# Binding an exposed strand of NusA

An exposed β-strand poses an awkward chemical problem. Its backbone offers hydrogen bonds, but water already satisfies them, so a binder generally has to fit the surrounding side chains as well. At this site on the transcription elongation factor NusA from Thermoprotei, those include a tryptophan, a leucine, a proline and several polar or positively charged residues.

The target sequence is: MWEVKIPLDQICVRTGILCPRCQRLVDTGAVKRFEVDIMRALLELEGRADFKFLKDATYVKSIVSDNTIILLIEVKNANIQSRILTKLGRSLAEKIGKRVRVVNVANNNLRDIASQLVYPARVIGINTLWLPDGTIEHIVRIPRSDKRYLPLNTLTLENILSQITGMNVKIRMEG

The starting minibinder, 69 residues long, is: GDEVYVYILTDDDGREEVFLENDDGDEDEARRLFLQLRRALGNSRRIRRILRRYRRRLRRFRFRFRDDQ

Predicted starting complex, target first:
């Protein structure tokens, strides 16, 4: 039986009443309290035909910035179009009351993750900059004309991308 | 894509520094070029020879030497 994988018991998430084990995961900070609502919304949406890919998905974590939630999931066996992830984000936002950006991190590729995070803004490419001391920066290049499509400011996006990938990420607006 | 930018700049102490930016090209090749240039700093003849070897992949490079100022 295939269902979206979450770090808490599904009954606990659906009811909002956590068993002692799930409560301890929240109390210790392994799972944030707001993430329970996100998991519940995912469980409610996985039954829809256009979101059947969720049955082969794993919930990873959510990052909150202002009124925006960046939802990280892993889906290994499907080509998920950015349009479908955007639709999922809109459906989640309706249930949660905050903007939601869904990012599939299964392949852990900076270009793919950045492209999903900033969609419909485009990623022109990824440049590697070697600094004099030998350290490396990874530069995500985005057209300046696409700045209006960014869900968050560039500094915040740089920090989110760096957190997800473990790389030193910078964004360059070009044009 | 598949271009390399090289900047060799001189600070106030006369020490040369290399910056290399790889535009979606072969990372191993870019790293080798960076390391070769870093080792060749101070020897403009050697630097030019290295850059000539890589010139078809270089879109832009800039030299700035202290003695040019």
């Amino acid at each position: 039986m295939w269902e979206v994988k979450i770090p808490l018991d599904q009954i606990c998430v659906r009811t909002g009443i956590l068993c002692p084990r799930c409560q301890r995961l929240v109390d210790t900070g392994a799972v944030k309290r707001f993430e329970v609502d996100i998991m519940r919304a995912l469980l409610e949406l996985e039954g829809r035909a256009d979101f059947k890919f969720l049955k082969d998905a794993t919930y990873v974590k959510s990052i909150v910035s202002d009124n925006t939630i960046i939802l990280l999931i892993e889906v290994k066996n499907a080509n998920i179009q950015s349009r479908i992830l955007t639709k999922l984000g809109r459906s989640l936002a309706e249930k949660i009351g905050k903007r939601v950006r869904v990012v599939n991190v299964a392949n852990n590729n900076l270009r793919d993750i950045a492209s999903q995070l900033v969609y419909p803004a485009r990623v022109i490419g990824i440049n590697t900059l070697w600094l004099p001391d030998g350290t490396i920066e990874h530069i995500v290049r985005i057209p300046r004309s696409d700045k209006r499509y960014l869900p968050l400011n560039t500094l915040t996006l740089e920090n989110i991308l760096s957190q997800i990938t473990g790389m030193n990420v910078k964004i360059r607006m070009e044009g | 894509g598949d271009e390399v930018y090289v900047y060799i700049l001189t600070d106030d102490d006369g020490r040369e520094e290399v910056f290399l930016e790889n535009d979606d090209g072969d990372e191993d090749e870019a790293r080798r070029l960076f390391l070769q240039l870093r080792r060749a700093l101070g020897n403009s003849r050697r630097i030019r020879r290295i850059l000539r070897r890589y010139r078809r992949r270089l879109r832009r490079f800039r030299f700035r030497f202290r003695d040019d100022q």

All the structures and binding outcomes here are computed, and none is measured. Every residue mentioned with a number above 100 belongs to the target, and the rest belong to the binder.

The binder's second strand pairs with the target strand through backbone hydrogen bonds from L20 to W130 and from N22 to T128, while its first helix lies against W130. Each design is made from, and compared with, the best so far, which I call the reference.

## The tryptophan and the paired strand

The first design is L20Q+A30M. Both original side chains rest against target W130, L20 from the strand and A30 from the helix. Predicted affinity after these mutations stands far below that of the reference. The binder cannot be placed reliably, so there are no new contacts to read. A polar amide may suit the indole ring poorly, or methionine may crowd it.

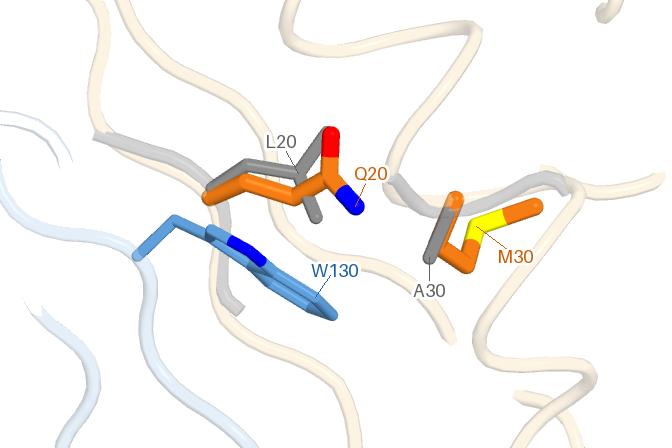
L20Q+A30M is laid onto the earlier design's pose near W130, with old side chains gray, new ones orange and target residues blue. These views use one predicted model apiece and draw its polar contacts as dashes; only those that persist from model to model count as bonds in the text.

A30S changes only the alanine that touches W130. When it is modelled, the complex is destabilized, and no dependable pose emerges. Serine is scarcely larger, so I suspect the cost lies in bringing a hydroxyl into a nonpolar contact.

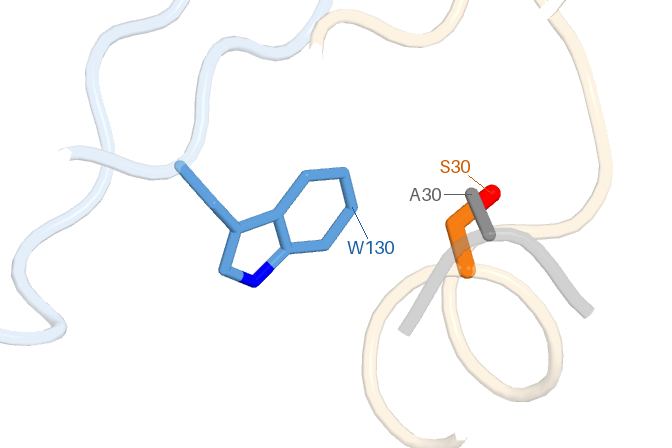
A30S is shown beside target W130.

D23N neutralizes a strand aspartate that lies against N127 and forms a salt bridge with R141. The resulting complex is predicted to be tighter than with the reference, and D23N is carried forward. N23 still touches N127 and now hydrogen-bonds to R141. An exposed salt bridge often gains little over solvation, and the amide may make a polar contact at a lower cost in shed water.

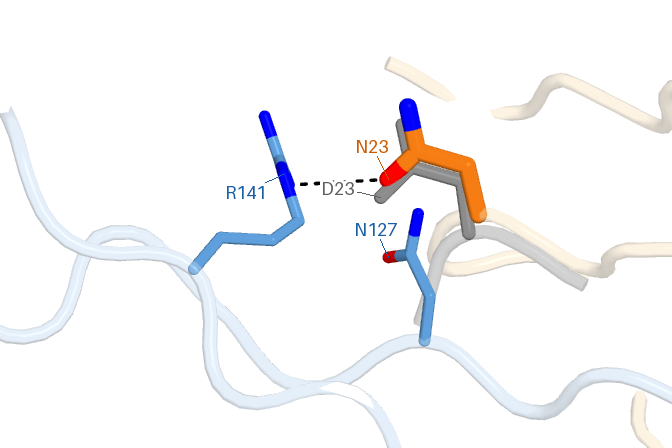
D23N is shown with target N127 and R141.

## Around the proline loop

In E17S+R31Q+N43S, the original E17 meets target P132 from the strand, R31 leans on W130 from the helix, and loop residue N43 has no lasting target contact. This variant is predicted to leave the binder better able to bind, and it becomes the reference. S17 and Q31 keep the same partners, S43 remains unengaged, and F34 on the helix gains a contact with P132. Smaller, uncharged side chains may settle more easily on this nonpolar patch, though no single mutation can take the credit.

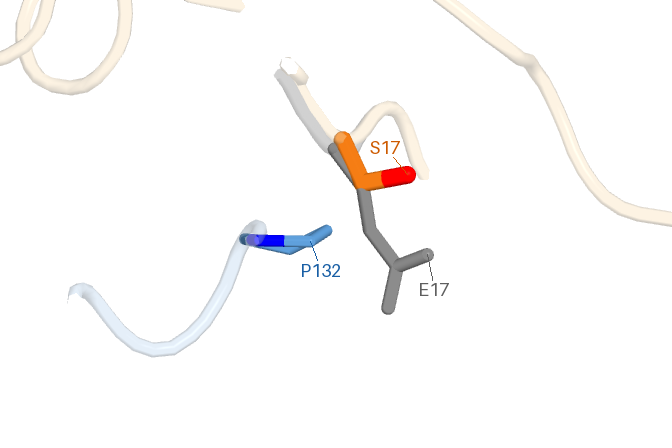
E17S is shown next to target P132.

F19S removes a strand phenylalanine that covers L131 and P132. Following this mutation, the modelled complex is less stable. Serine only grazes the stretch from L129 to P132, and F34 loses its contact with the proline. The ring probably buries nonpolar surface that a short side chain cannot cover.

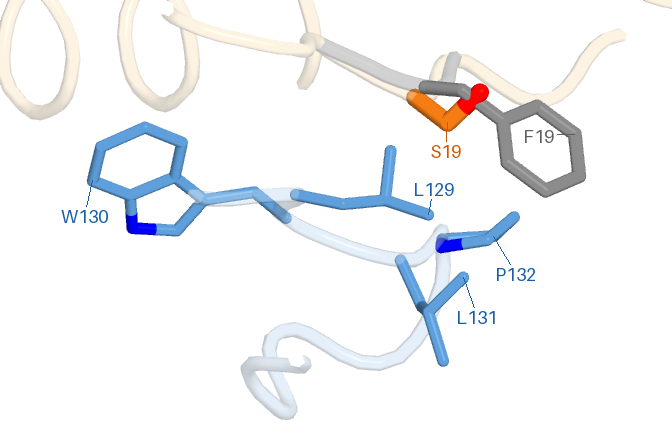
F19S is shown with target L129, W130, L131 and P132.

F19Y+N22Y adds a hydroxyl to that same ring and replaces N22, which pairs with the T128 backbone and touches W130. Predicted binding is far worse than that of the reference. Y19 keeps the phenylalanine's contacts, and Y22 keeps the asparagine's while also pressing on T128. However, helix residue E27 loses its hydrogen bond and packing with T128, and N23 leaves N127. This suggests that a ring at 22 displaces its neighbours, although the mutations are not separated here.

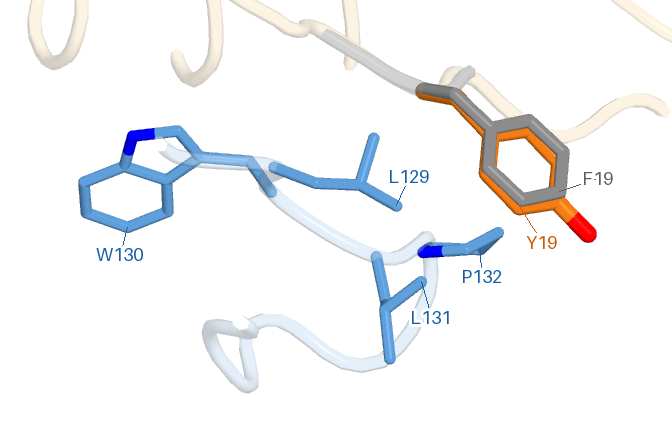
F19Y is shown against target residues L129 to P132.

## Where helix and strand meet the target

E27K+A30S+Q31M alters the helix face, where E27 hydrogen-bonds to and lies against T128, and A30 and Q31 touch W130. Computed affinity stands below that of the reference. S30 and M31 both still contact W130, but K27 merely brushes T128, W130 and H138. The lost grip on T128 may contribute, as may A30S, which is unfavourable alone in the starting binder.

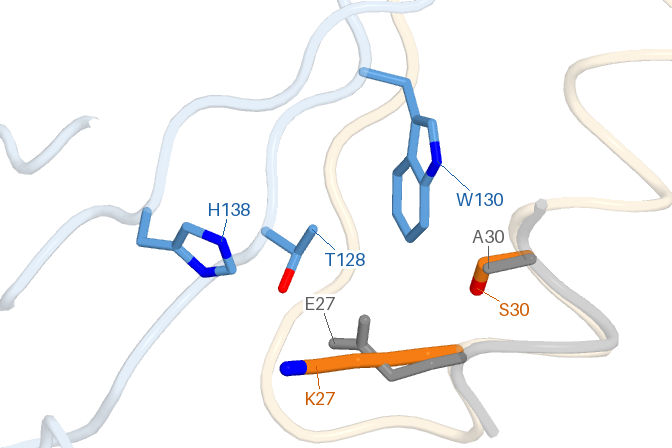
E27K and A30S are shown with target T128, W130 and H138.

L20F enlarges the leucine that meets W130 through both backbone and side chain. When it is modelled, the complex is strongly destabilized, and the binder's position becomes uncertain. Hydrophobicity alone is apparently insufficient here, perhaps because a rigid ring cannot fit beside the indole while the backbones stay paired.

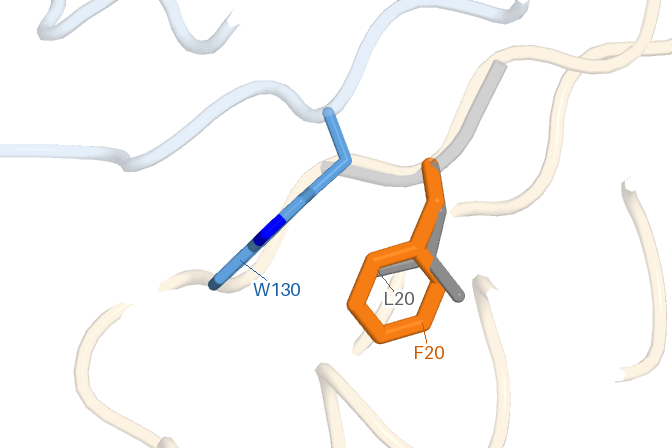
L20F is shown beside target W130.

N22Y+E27L+F34Y changes N22, at T128 and W130, together with E27, at T128, and F34, which spans W130, L131, P132 and G134. The complex is expected to be much looser than with the reference. No trustworthy arrangement is found, so contacts cannot explain the result, though N22Y also appears in an earlier large loss.

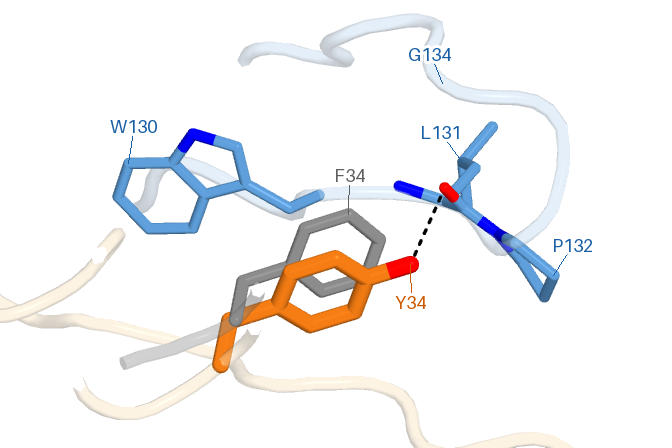
F34Y is shown with target W130, L131, P132 and G134.

N22H+N23E+F34Y replaces N22 at T128 and W130, N23 against N127, and F34 over the tryptophan and proline loop. The variant is predicted to leave the binder far less able to bind. H22 keeps the old contacts, E23 stays on N127 and forms a salt bridge with R141, and D24 gains a hydrogen bond to the I126 backbone. Y34 stays on W130 but trades its other packing for a hydrogen bond to the L131 backbone, while helix residue R38 loses its bond to the P132 backbone. The added polar contacts seem not to repay a poorer fit, and any of these mutations could contribute.

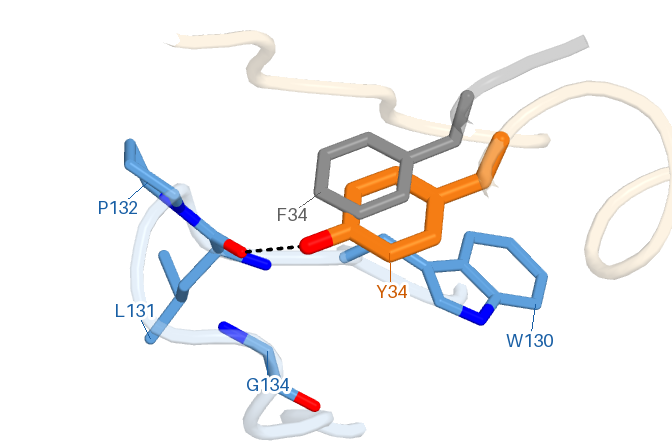
F34Y is shown among target W130, L131, P132 and G134.

N22F changes only the asparagine that pairs with T128 and touches W130. Following this mutation, the computed complex is much less stable. The backbone hydrogen bond survives and F19 picks up L129, but F22 no longer rests on W130, E27 lets go of T128, and N23 leaves N127. The same neighbours lose contact in F19Y+N22Y, which strengthens the inference that a ring at 22 crowds this end of the interface.

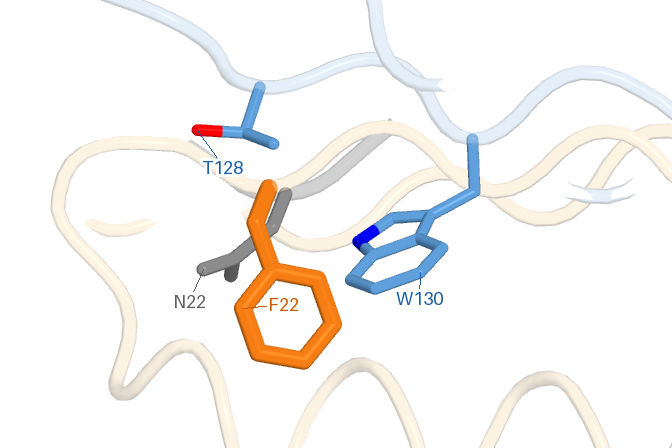
N22F is shown with target T128 and W130.

## Both faces of the paired strand

L20F+E21Q+R38K reaches across the site. L20 pairs with W130, E21 touches and hydrogen-bonds to N127 while forming a salt bridge with R172, and R38 hydrogen-bonds to the backbone of P132 and D133. Predicted affinity stands far below that of the reference, and no reliable pose results. L20F causes a large loss by itself, so this says little about the other mutations.

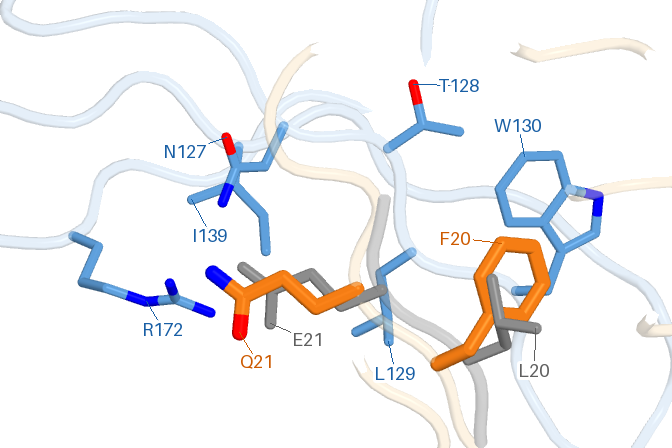
E21Q and L20F are laid onto the earlier design's pose, with target N127 to W130, I139 and R172.

Y7T+F19Y changes a first-strand tyrosine with no persistent target contact and the phenylalanine over L131 and P132. When the pair is modelled, the complex is stabilized, and this design becomes the reference. Y19 covers the same residues and T7 stays unengaged, so the contacts do not explain the gain or assign it to either mutation. Tyrosine is at least tolerated at 19, which points further toward N22Y as the trouble in F19Y+N22Y.

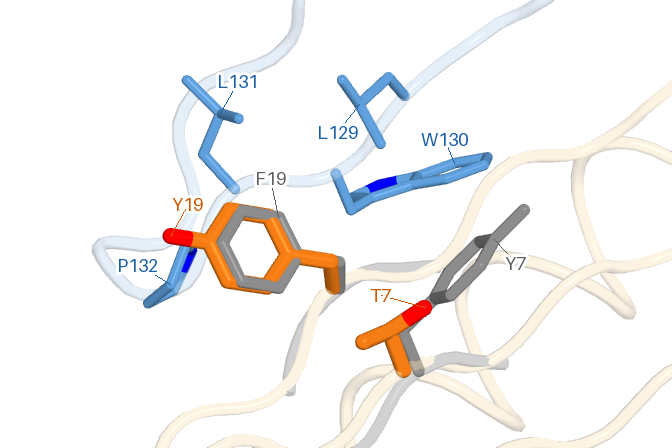
F19Y and Y7T are shown with target residues L129 to P132.

Y19W+N22Y+Q31H replaces Y19 on L131 and P132, N22 on T128 and W130, and Q31 on W130. The complex is predicted to be much looser than with the reference, and its geometry is uncertain. The ring at 22 is again a plausible cause, leaving the effects of W19 and H31 unresolved.

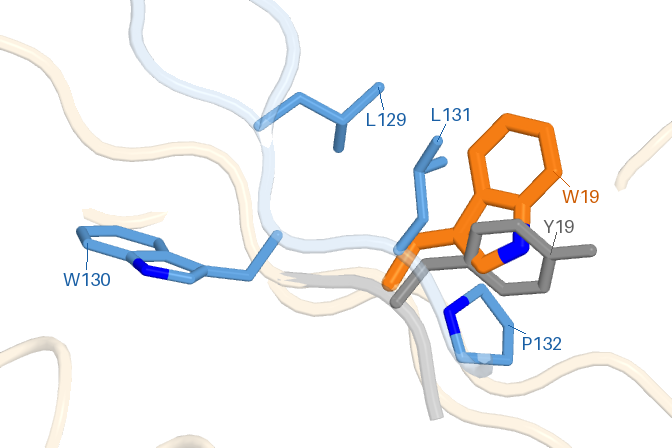
Y19W is shown with target L129, W130, L131 and P132.

## From the loop to the polar end

N22S+F34Y shortens the asparagine at T128 and W130 and adds a hydroxyl to F34, which in this reference touches W130, L131 and G134. The variant is expected to leave the binder less able to bind. S22 preserves the asparagine's contacts, and Y19 gains L129. Y34 remains on W130 but hydrogen-bonds to the backbone of L131 and G134 in place of packing against them. That patch may prefer a plain phenyl ring, although F34Y is never tested alone.

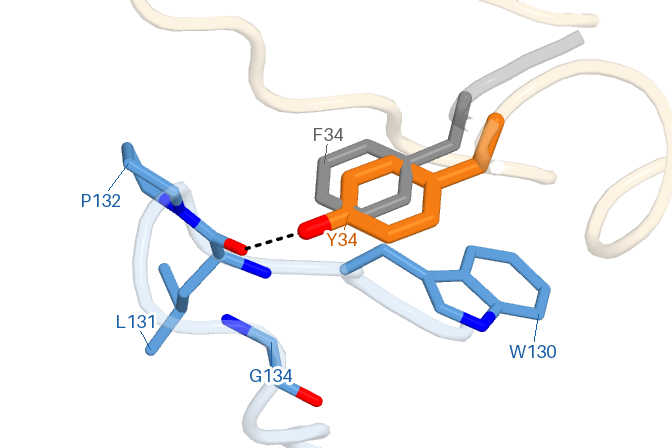
F34Y is shown beside target W130, L131, P132 and G134.

E27L replaces the helix glutamate that touches and hydrogen-bonds to T128. Following this mutation, the modelled complex is less stable. Leucine keeps the packing but cannot make the hydrogen bond, and here it appears to gain nothing in return.

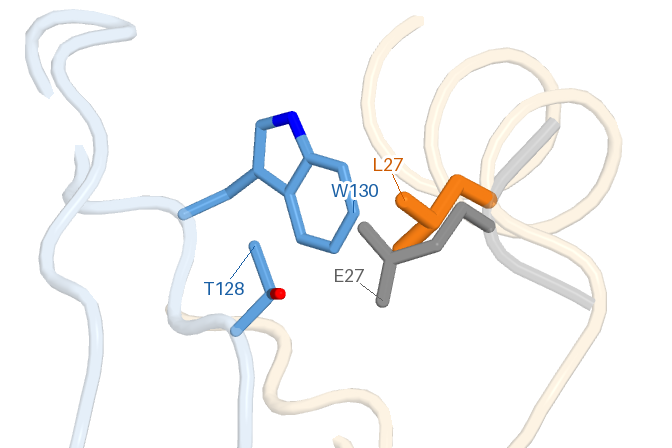
E27L is shown with target T128 and W130.

N23Y replaces the asparagine that lies against N127 and hydrogen-bonds to R141. Predicted binding is far worse than that of the reference. With no credible placement of the binder, I can only suggest that this polar corner accommodates a short side chain more easily than a bulky ring.

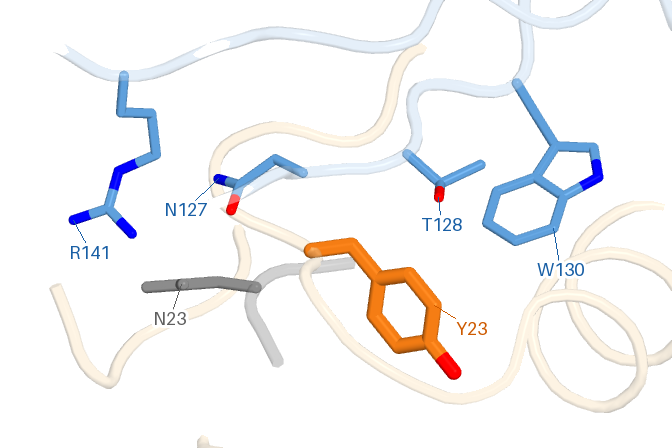
N23Y is laid onto the earlier design's pose, with target N127, T128, W130 and R141.

N22S+E27L+F61M changes N22 at T128 and W130, E27 at T128, and F61, a third-strand residue with no regular target contact. Predicted binding is about on par with that of the reference, which is retained. S22 keeps its backbone bond but leaves W130, L27 touches both T128 and W130, and N23 loses N127 and R141. Since E27L alone is unfavourable, its companions seem to compensate. A smaller residue at 22 may let leucine reach the tryptophan, though F61M could also play a part.

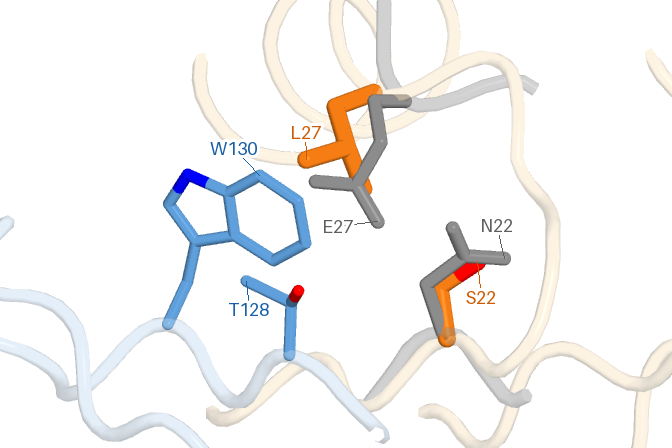
N22S and E27L are shown with target T128 and W130.

## The whole interface

The best design overall is the one produced by Y7T+F19Y. It differs from the start by Y7T+E17S+F19Y+D23N+R31Q+N43S and is predicted to bind far better, with a confidently modelled interface.

Its sequence is: GDEVYVTILTDDDGRESVYLENNDGDEDEAQRLFLQLRRALGSSRRIRRILRRYRRRLRRFRFRFRDDQ

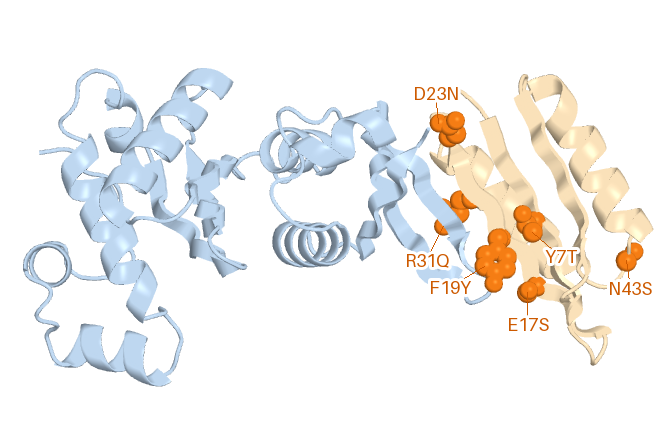
The final complex is shown with the target pale blue, the binder pale orange and the side chains that differ from the start as orange spheres.

The predictions favour a binder that pairs its backbone with target T128 and W130 through positions 22 and 20, then surrounds the tryptophan with L20, N22, A30, Q31 and F34. They prefer leucine at 20, a compact residue such as asparagine at 22, alanine at 30 and probably phenylalanine at 34. Over L131 and P132 they favour phenylalanine or tyrosine at 19, with S17 alongside, although S17 and Q31 are supported only as part of a group.

At the polar end, they favour a small neutral amide at 23, facing N127 and R141, and a glutamate at 27 to hydrogen-bond with T128, unless other changes compensate. The best design also retains E21 against N127 and R172, and R38 on the P132 backbone, though neither is tested alone. The changes to avoid, by these predictions, are rings at 20, 22 or 23, serine at 19 or 30, and probably any trade of nonpolar packing for new hydrogen bonds at the proline loop.